Client: The surface my minibinder covers is mostly helical, with hydrophobic side chains bordered by charged ones. It belongs to a phage tail assembly protein from the Rhizobium/Agrobacterium group.

Target sequence: MATVTVKKGATPSEEIVDDANRVVFETDKRGRRIGFRKMSMSMRRRLFKILSAEAGSKVQYVGLAAVAVCVTQINDDPISFPQTESEIDFLIDRLDDDGFEAVGAGMKKHFKIGETSGKVADEAKN

Starting binder, 63 residues: HLTKKEKLRAYNFAIFLHYLRELKEKGDGEDQEAVEKIAKMLKKSKNPVEKALFERVFIRGEV

Folding the sequences together gives this model.
């Protein structure tokens, strides 16, 4: 019998929190194991408050920031939610293209988001 | 036409737009204000890929 022993939490809402807080892992091309999750409503509010305060934020940057703040772990190093744009920048640099590639593929695979980008990229080749 | 890096950036942006649309749909009045401020910034983009993603993911709700 395959057993995933899920310890029942102390609160009635823990199953909902487990789904909303579910962390998945992908290995990037450098061999790093990267844990990430779906962005919760509170994470979205925090991120978008940071981004809206940066009136000149580049469109390319907001995409990197949105993916980066979902990262919860790199190898054995837990990653806290960034508090500032500077902390987001450090995390973006640390992830590098290899990290972003792994997380992006994982977001599509595990959470089924971001699929339209491939369609738009193919249409841009016209 | 798009490099591997440009495709990755487009993918990151589509993920951002997905979450921005969810906040628009499910958020309160303060959330709506933040969404409008960010959307106004995004509308200034001259990049055709970014404009297409904004329309399809944020406006039309594609995933």
């Amino acid at each position: 019998m395959a057993t995933v022993t899920v310890k029942k939490g102390a609160t009635p809402s823990e199953e909902i929190v487990d789904d909303a807080n579910r962390v998945v892992f992908e290995t990037d091309k450098r061999g790093r194991r990267i844990g990430f999750r779906k962005m919760s409503m509170s994470m979205r509010r925090r991120l978008f408050k940071i981004l809206s305060a940066e009136a000149g934020s580049k469109v390319q940057y907001v995409g990197l920031a949105a993916v980066a703040v979902c990262v919860t772990q790199i190898n054995d190093d837990p990653i806290s939610f960034p508090q500032t744009e500077s902390e987001i920048d450090f995390l973006i640099d640390r992830l590098d293209d290899d990290g972003f590639e792994a997380v992006g593929a994982g977001m599509k695979k595990h959470f089924k988001i971001g699929e339209t980008s491939g369609k738009v990229a193919d249409e841009a080749k016209n | 036409h798009l490099t591997k890096k440009e495709k990755l950036r487009a993918y990151n942006f589509a993920i951002f737009l997905h979450y921005l649309r969810e906040l628009k749909e499910k958020g309160d009045g303060e959330d709506q204000e933040a969404v409008e401020k960010i959307a106004k910034m995004l509308k200034k983009s001259k990049n055709p890929v970014e404009k297409a993603l904004f329309e399809r993911v944020f406006i039309r709700g594609e995933v």

Consultant: All the structures and effects we discuss are a structural model's predictions, plausible but untested by experiment. Each design is compared with its parent, the best design up to that point.

Client: In the binder's second helix, Ile38 rests against target Phe48 and Ser52. What does I38L do?

Consultant: It is expected to help, and joins the parent. Leucine keeps both contacts and adds target Leu51, while binder Ala34 now meets Phe48. Branching farther from the backbone probably suits this hydrophobic patch.

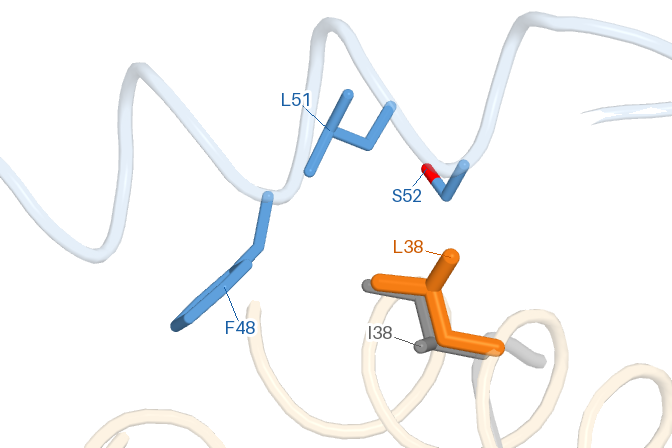
I38L beside target Phe48, Leu51 and Ser52, with the old side chain gray, the new one orange and target residues blue. Dashes in these pictures mark polar contacts in a single prediction; the text counts only contacts that most of the models share.

Client: Binder Lys5, in the first helix, forms a salt bridge with target Asp97. How about K5L?

Consultant: The design is predicted to bind more weakly, so lysine stays. Leucine hardly reaches Asp97, and losing the charge pair is the likely cost.

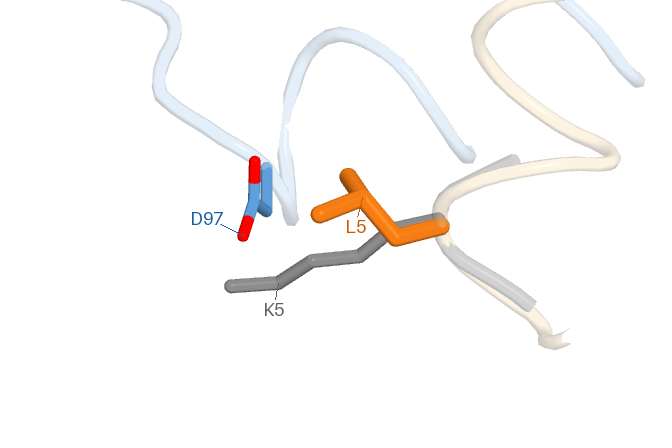
K5L beside target Asp97.

Client: On the same helix, Ile15 touches target Val67, Met107 and Ile113. And I15V?

Consultant: Predicted binding is about the same, and the parent keeps isoleucine. Valine reaches all three partners, which suggests the extra carbon is dispensable.

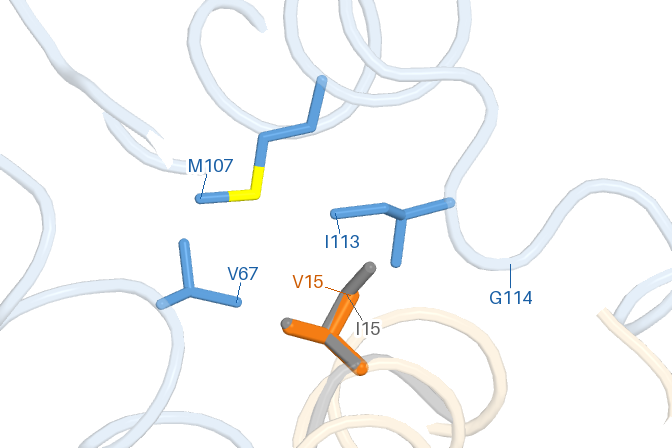
I15V with target Val67, Met107, Ile113 and Gly114.

Client: Asp28, in a binder loop, pairs with target Arg45. What happens with D28E?

Consultant: That is expected to hurt. Glutamate carries the same charge but only grazes Arg45, so its extra length may misplace the carboxylate.

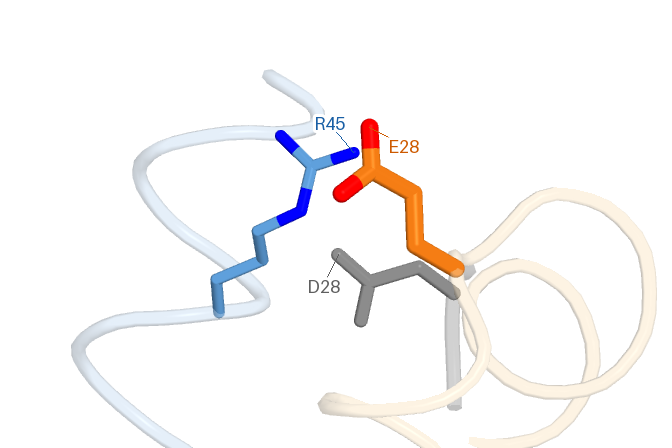
D28E beside target Arg45.

Client: What about D28L at that same salt bridge?

Consultant: Weaker binding is predicted here too, so Asp28 stays. Leucine lies against Arg45 but cannot pair with its charge. Together, the two designs suggest that both charge and reach matter.

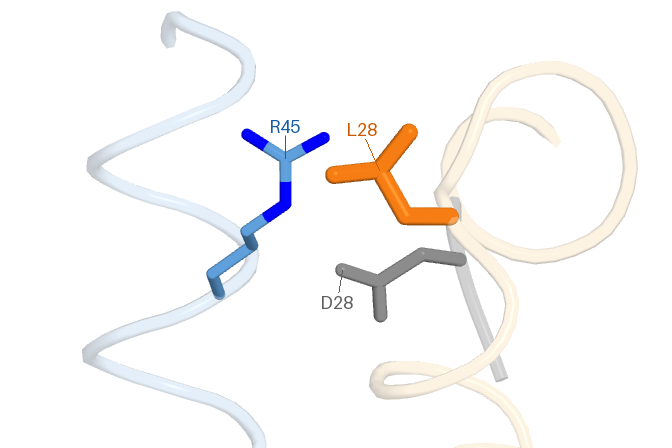
D28L beside target Arg45.

Client: N12Q/Y19L changes the first helix. Binder Asn12 touches target Gly63 and Val67. Binder Tyr19 contacts target Met39, Arg44, Phe48 and Ile113, and hydrogen-bonds to the Met39 backbone. How does the pair fare?

Consultant: It is expected to hurt, and neither mutation is kept. Glutamine retains the asparagine's partners, whereas leucine loses the hydrogen bond and Ile113. That makes Y19L the likelier cause, but the two effects cannot be separated.

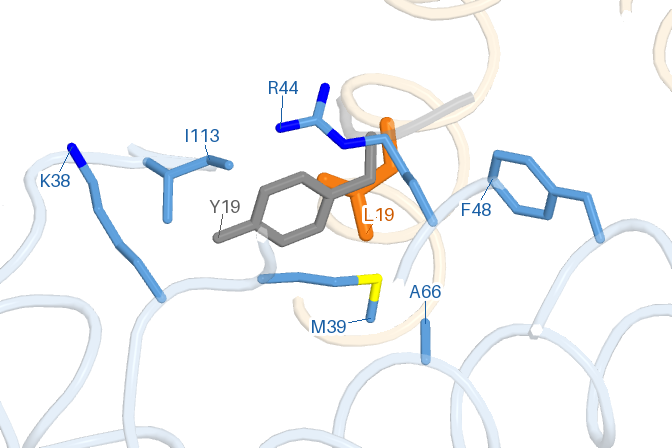
Y19L with target Met39, Arg44, Phe48 and Ile113.

Client: Phe13, also in the first helix, sits on target Val59 and Val62. What of F13L?

Consultant: This design is predicted to bind more tightly and becomes the parent. Leucine touches only Val59, which binder Met41 now reaches too. The smaller side chain may let its neighbors settle closer, though the contacts alone don't clearly explain the gain.

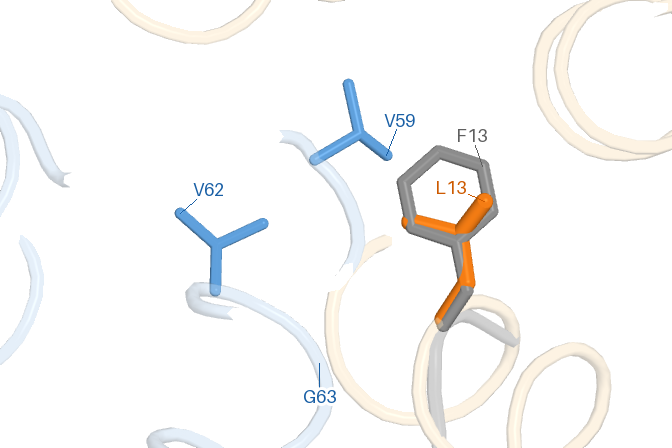
F13L with target Val59, Val62 and Gly63.

Client: A turn along, binder Phe16 lies among target Phe48, Leu51, Val62 and Ala66. And F16L?

Consultant: Binding is predicted to be far weaker, so phenylalanine stays. Leucine loses Leu51 while keeping the others. This pocket probably needs the bulk of the ring to fill it.

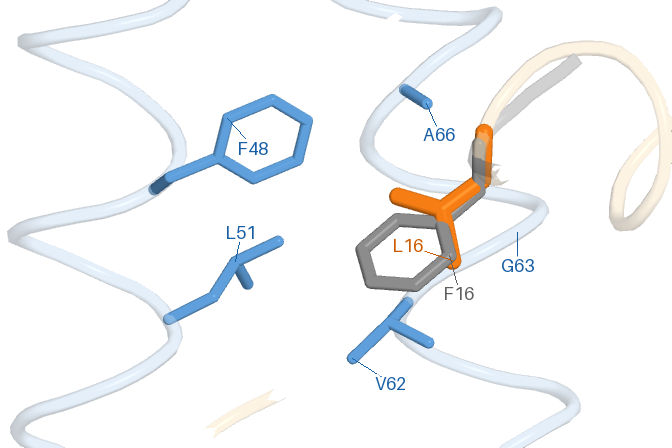
F16L with target Phe48, Leu51, Val62 and Ala66.

Client: In the binder's third helix, Ala52 just brushes target Val120 and Ala124, while Arg56 touches target Val120 and forms a salt bridge with Glu123. What does A52I/R56L do?

Consultant: The combination is expected to hurt and is set aside. Isoleucine meets Val120 and leucine meets target Thr116, but the salt bridge disappears, as does a backbone hydrogen bond from binder Val63 to Thr116. The new packing apparently falls short of replacing them, though neither mutation can be blamed alone.

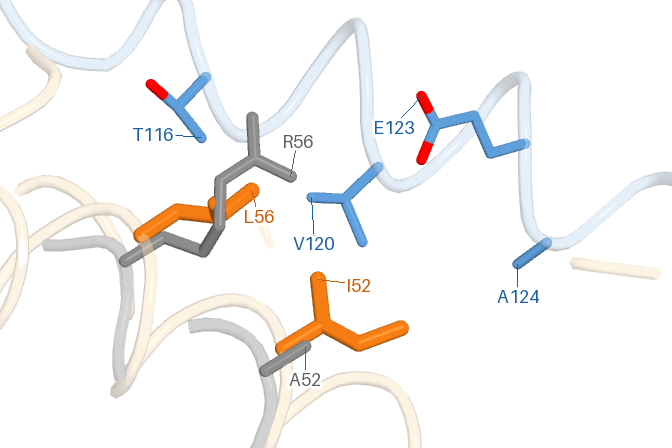
A52I/R56L with target Thr116, Val120, Glu123 and Ala124.

Client: And R56H, changing only that arginine?

Consultant: It is predicted to bind more weakly, so Arg56 remains. Histidine keeps Val120 and hydrogen-bonds to Thr116, yet loses Glu123. Both replacements give up that salt bridge, which points to a need for a long, positive side chain.

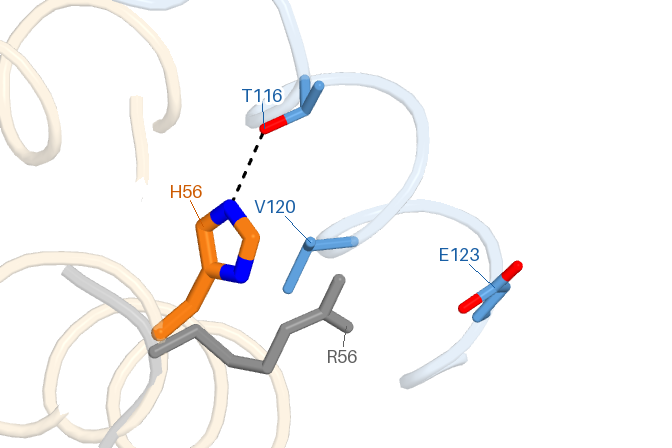
R56H with target Thr116, Val120 and Glu123.

Client: Met41, in the binder's second helix, leans on target Val59 and Val62. How does M41Q fare?

Consultant: It is expected to hurt badly, and methionine stays. Glutamine leaves both valines and only skims target Glu54, Gly56 and Ser57. Although similar in length, it ends in a polar amide that presumably suits the valines poorly.

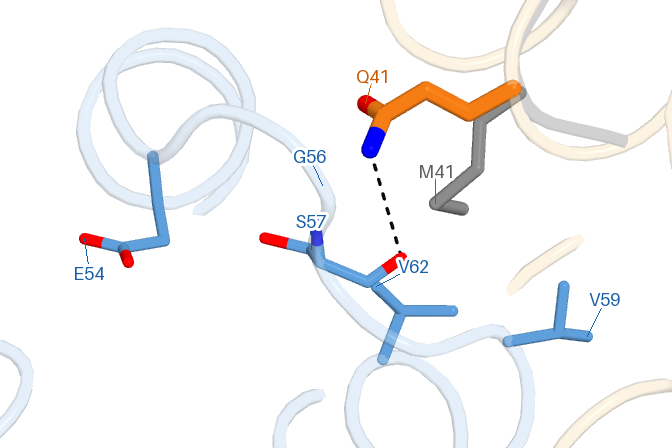
M41Q with target Glu54, Gly56, Ser57, Val59 and Val62.

Client: Early in the first helix, binder Lys4 makes a salt bridge with target Glu101. What about K4Y?

Consultant: Little change in binding is predicted, so the parent keeps lysine. Tyrosine lies against Glu101 and hydrogen-bonds to it, perhaps an even trade for the charge pair.

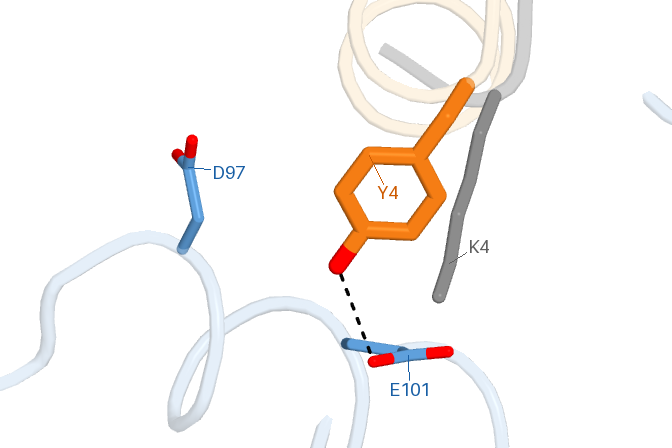
K4Y with target Asp97 and Glu101.

Client: Farther along that helix, His18 touches target Ile113. What does H18Y do?

Consultant: Tighter binding is predicted, and the mutation is carried forward. Tyrosine has the same partner, and its larger ring may cover Ile113 better. Elsewhere, binder Ala52 and Leu53 regain contact with target Val120 and Thr116, respectively.

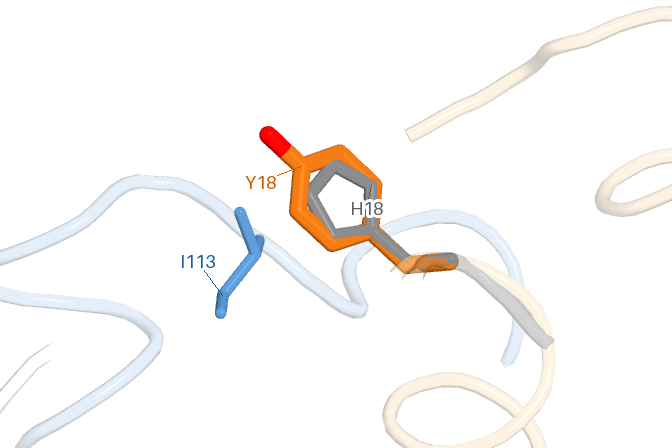
H18Y beside target Ile113.

Client: Binder His1 touches target Lys125 and hydrogen-bonds to its backbone, while Leu42, in the second helix, contacts target Val59. What about H1T/L42V?

Consultant: Together they are expected to help, and both enter the parent. Threonine rests on target Asn126, valine scarcely reaches Val59, and binder Tyr11 gains a hydrogen bond to the backbone of target Lys108. These mixed changes offer no clear explanation, and neither mutation can take the credit alone.

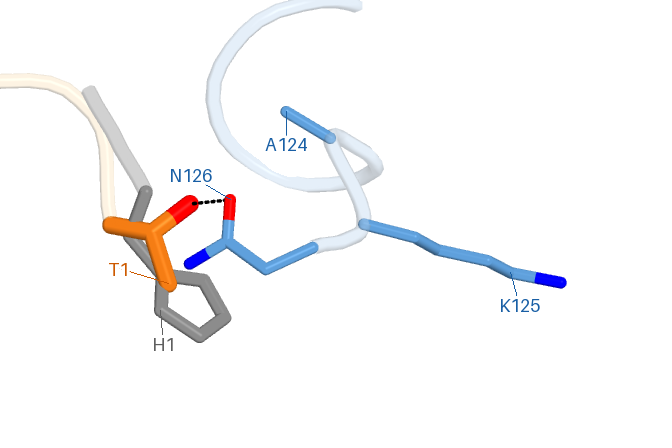
H1T with target Ala124, Lys125 and Asn126.

Client: Leu2, in the binder's opening loop, lies on target Ala121 and Ala124. And L2Q?

Consultant: The design is predicted to bind more weakly, so leucine stays. Glutamine finds no lasting partner, and binder Arg9 loses its salt bridge with target Asp97. Leucine's hydrophobic contact may help seat this end of the binder.

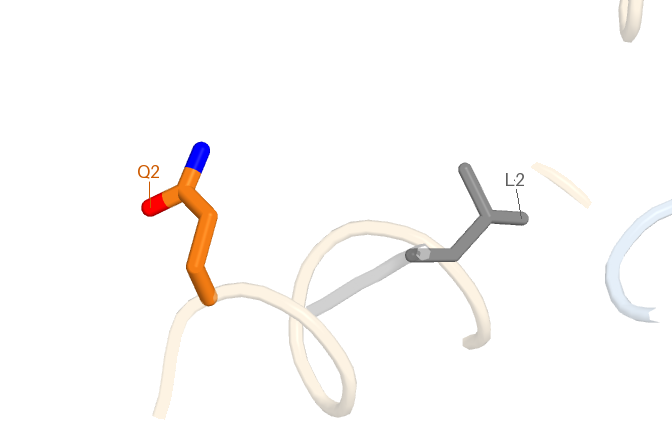
L2Q, with the old binder laid onto the new pose and no target residue near enough to draw.

Client: Leu53, in the binder's third helix, contacts target Thr116, Ser117 and Val120. How does L53K fare?

Consultant: It is expected to hurt and is not kept. Lysine makes no stable target contact, and binder Leu2, Tyr11 and Ala52 each lose a contact with the same target helix. A charge probably disrupts the packing there.

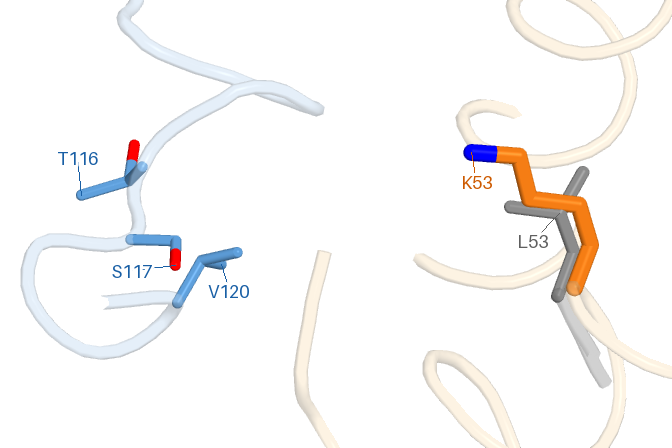
L53K with target Thr116, Ser117 and Val120.

Client: Which design comes out best overall?

Consultant: The one carrying H1T/F13L/H18Y/I38L/L42V. It is predicted to bind far more tightly than the starting binder, and its interface is modelled with confidence.

Its sequence: TLTKKEKLRAYNLAIFLYYLRELKEKGDGEDQEAVEKLAKMVKKSKNPVEKALFERVFIRGEV

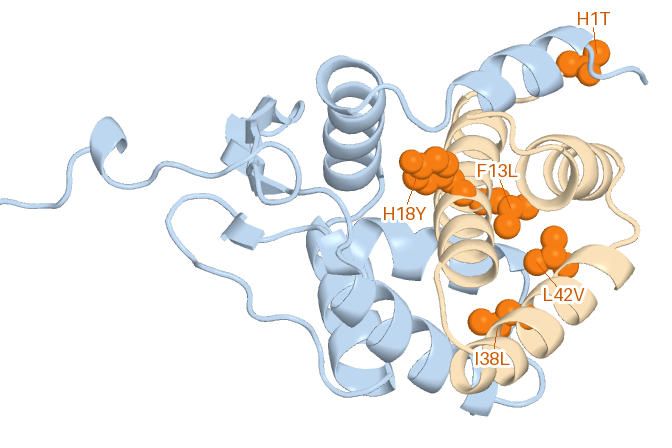
The whole final complex, with the target pale blue, the binder pale orange and side chains that differ from the start as orange spheres.

Client: So what does this target want from a binder?

Consultant: The predictions favor a hydrophobic center with well-matched shapes. On the binder, that means phenylalanine at 16 and leucine at 38 against target Phe48 and Leu51, methionine at 41 and leucine at 13 against target Val59, and tyrosine at 18 on target Ile113. Binder Leu2 and Leu53 cover the target's C-terminal stretch, while Tyr11 and Tyr19 hydrogen-bond to the target's backbone, though neither tyrosine is varied alone.

Around that center, they favor salt bridges from binder Lys5, Asp28 and Arg56 to target Asp97, Arg45 and Glu123, respectively. Binder position 15 tolerates valine, and position 4 tyrosine. They argue against disturbing those salt bridges, even with a longer acid at 28, and against polar replacements at 2 or 53. Above all, they disfavor shrinking Phe16 or making Met41 polar.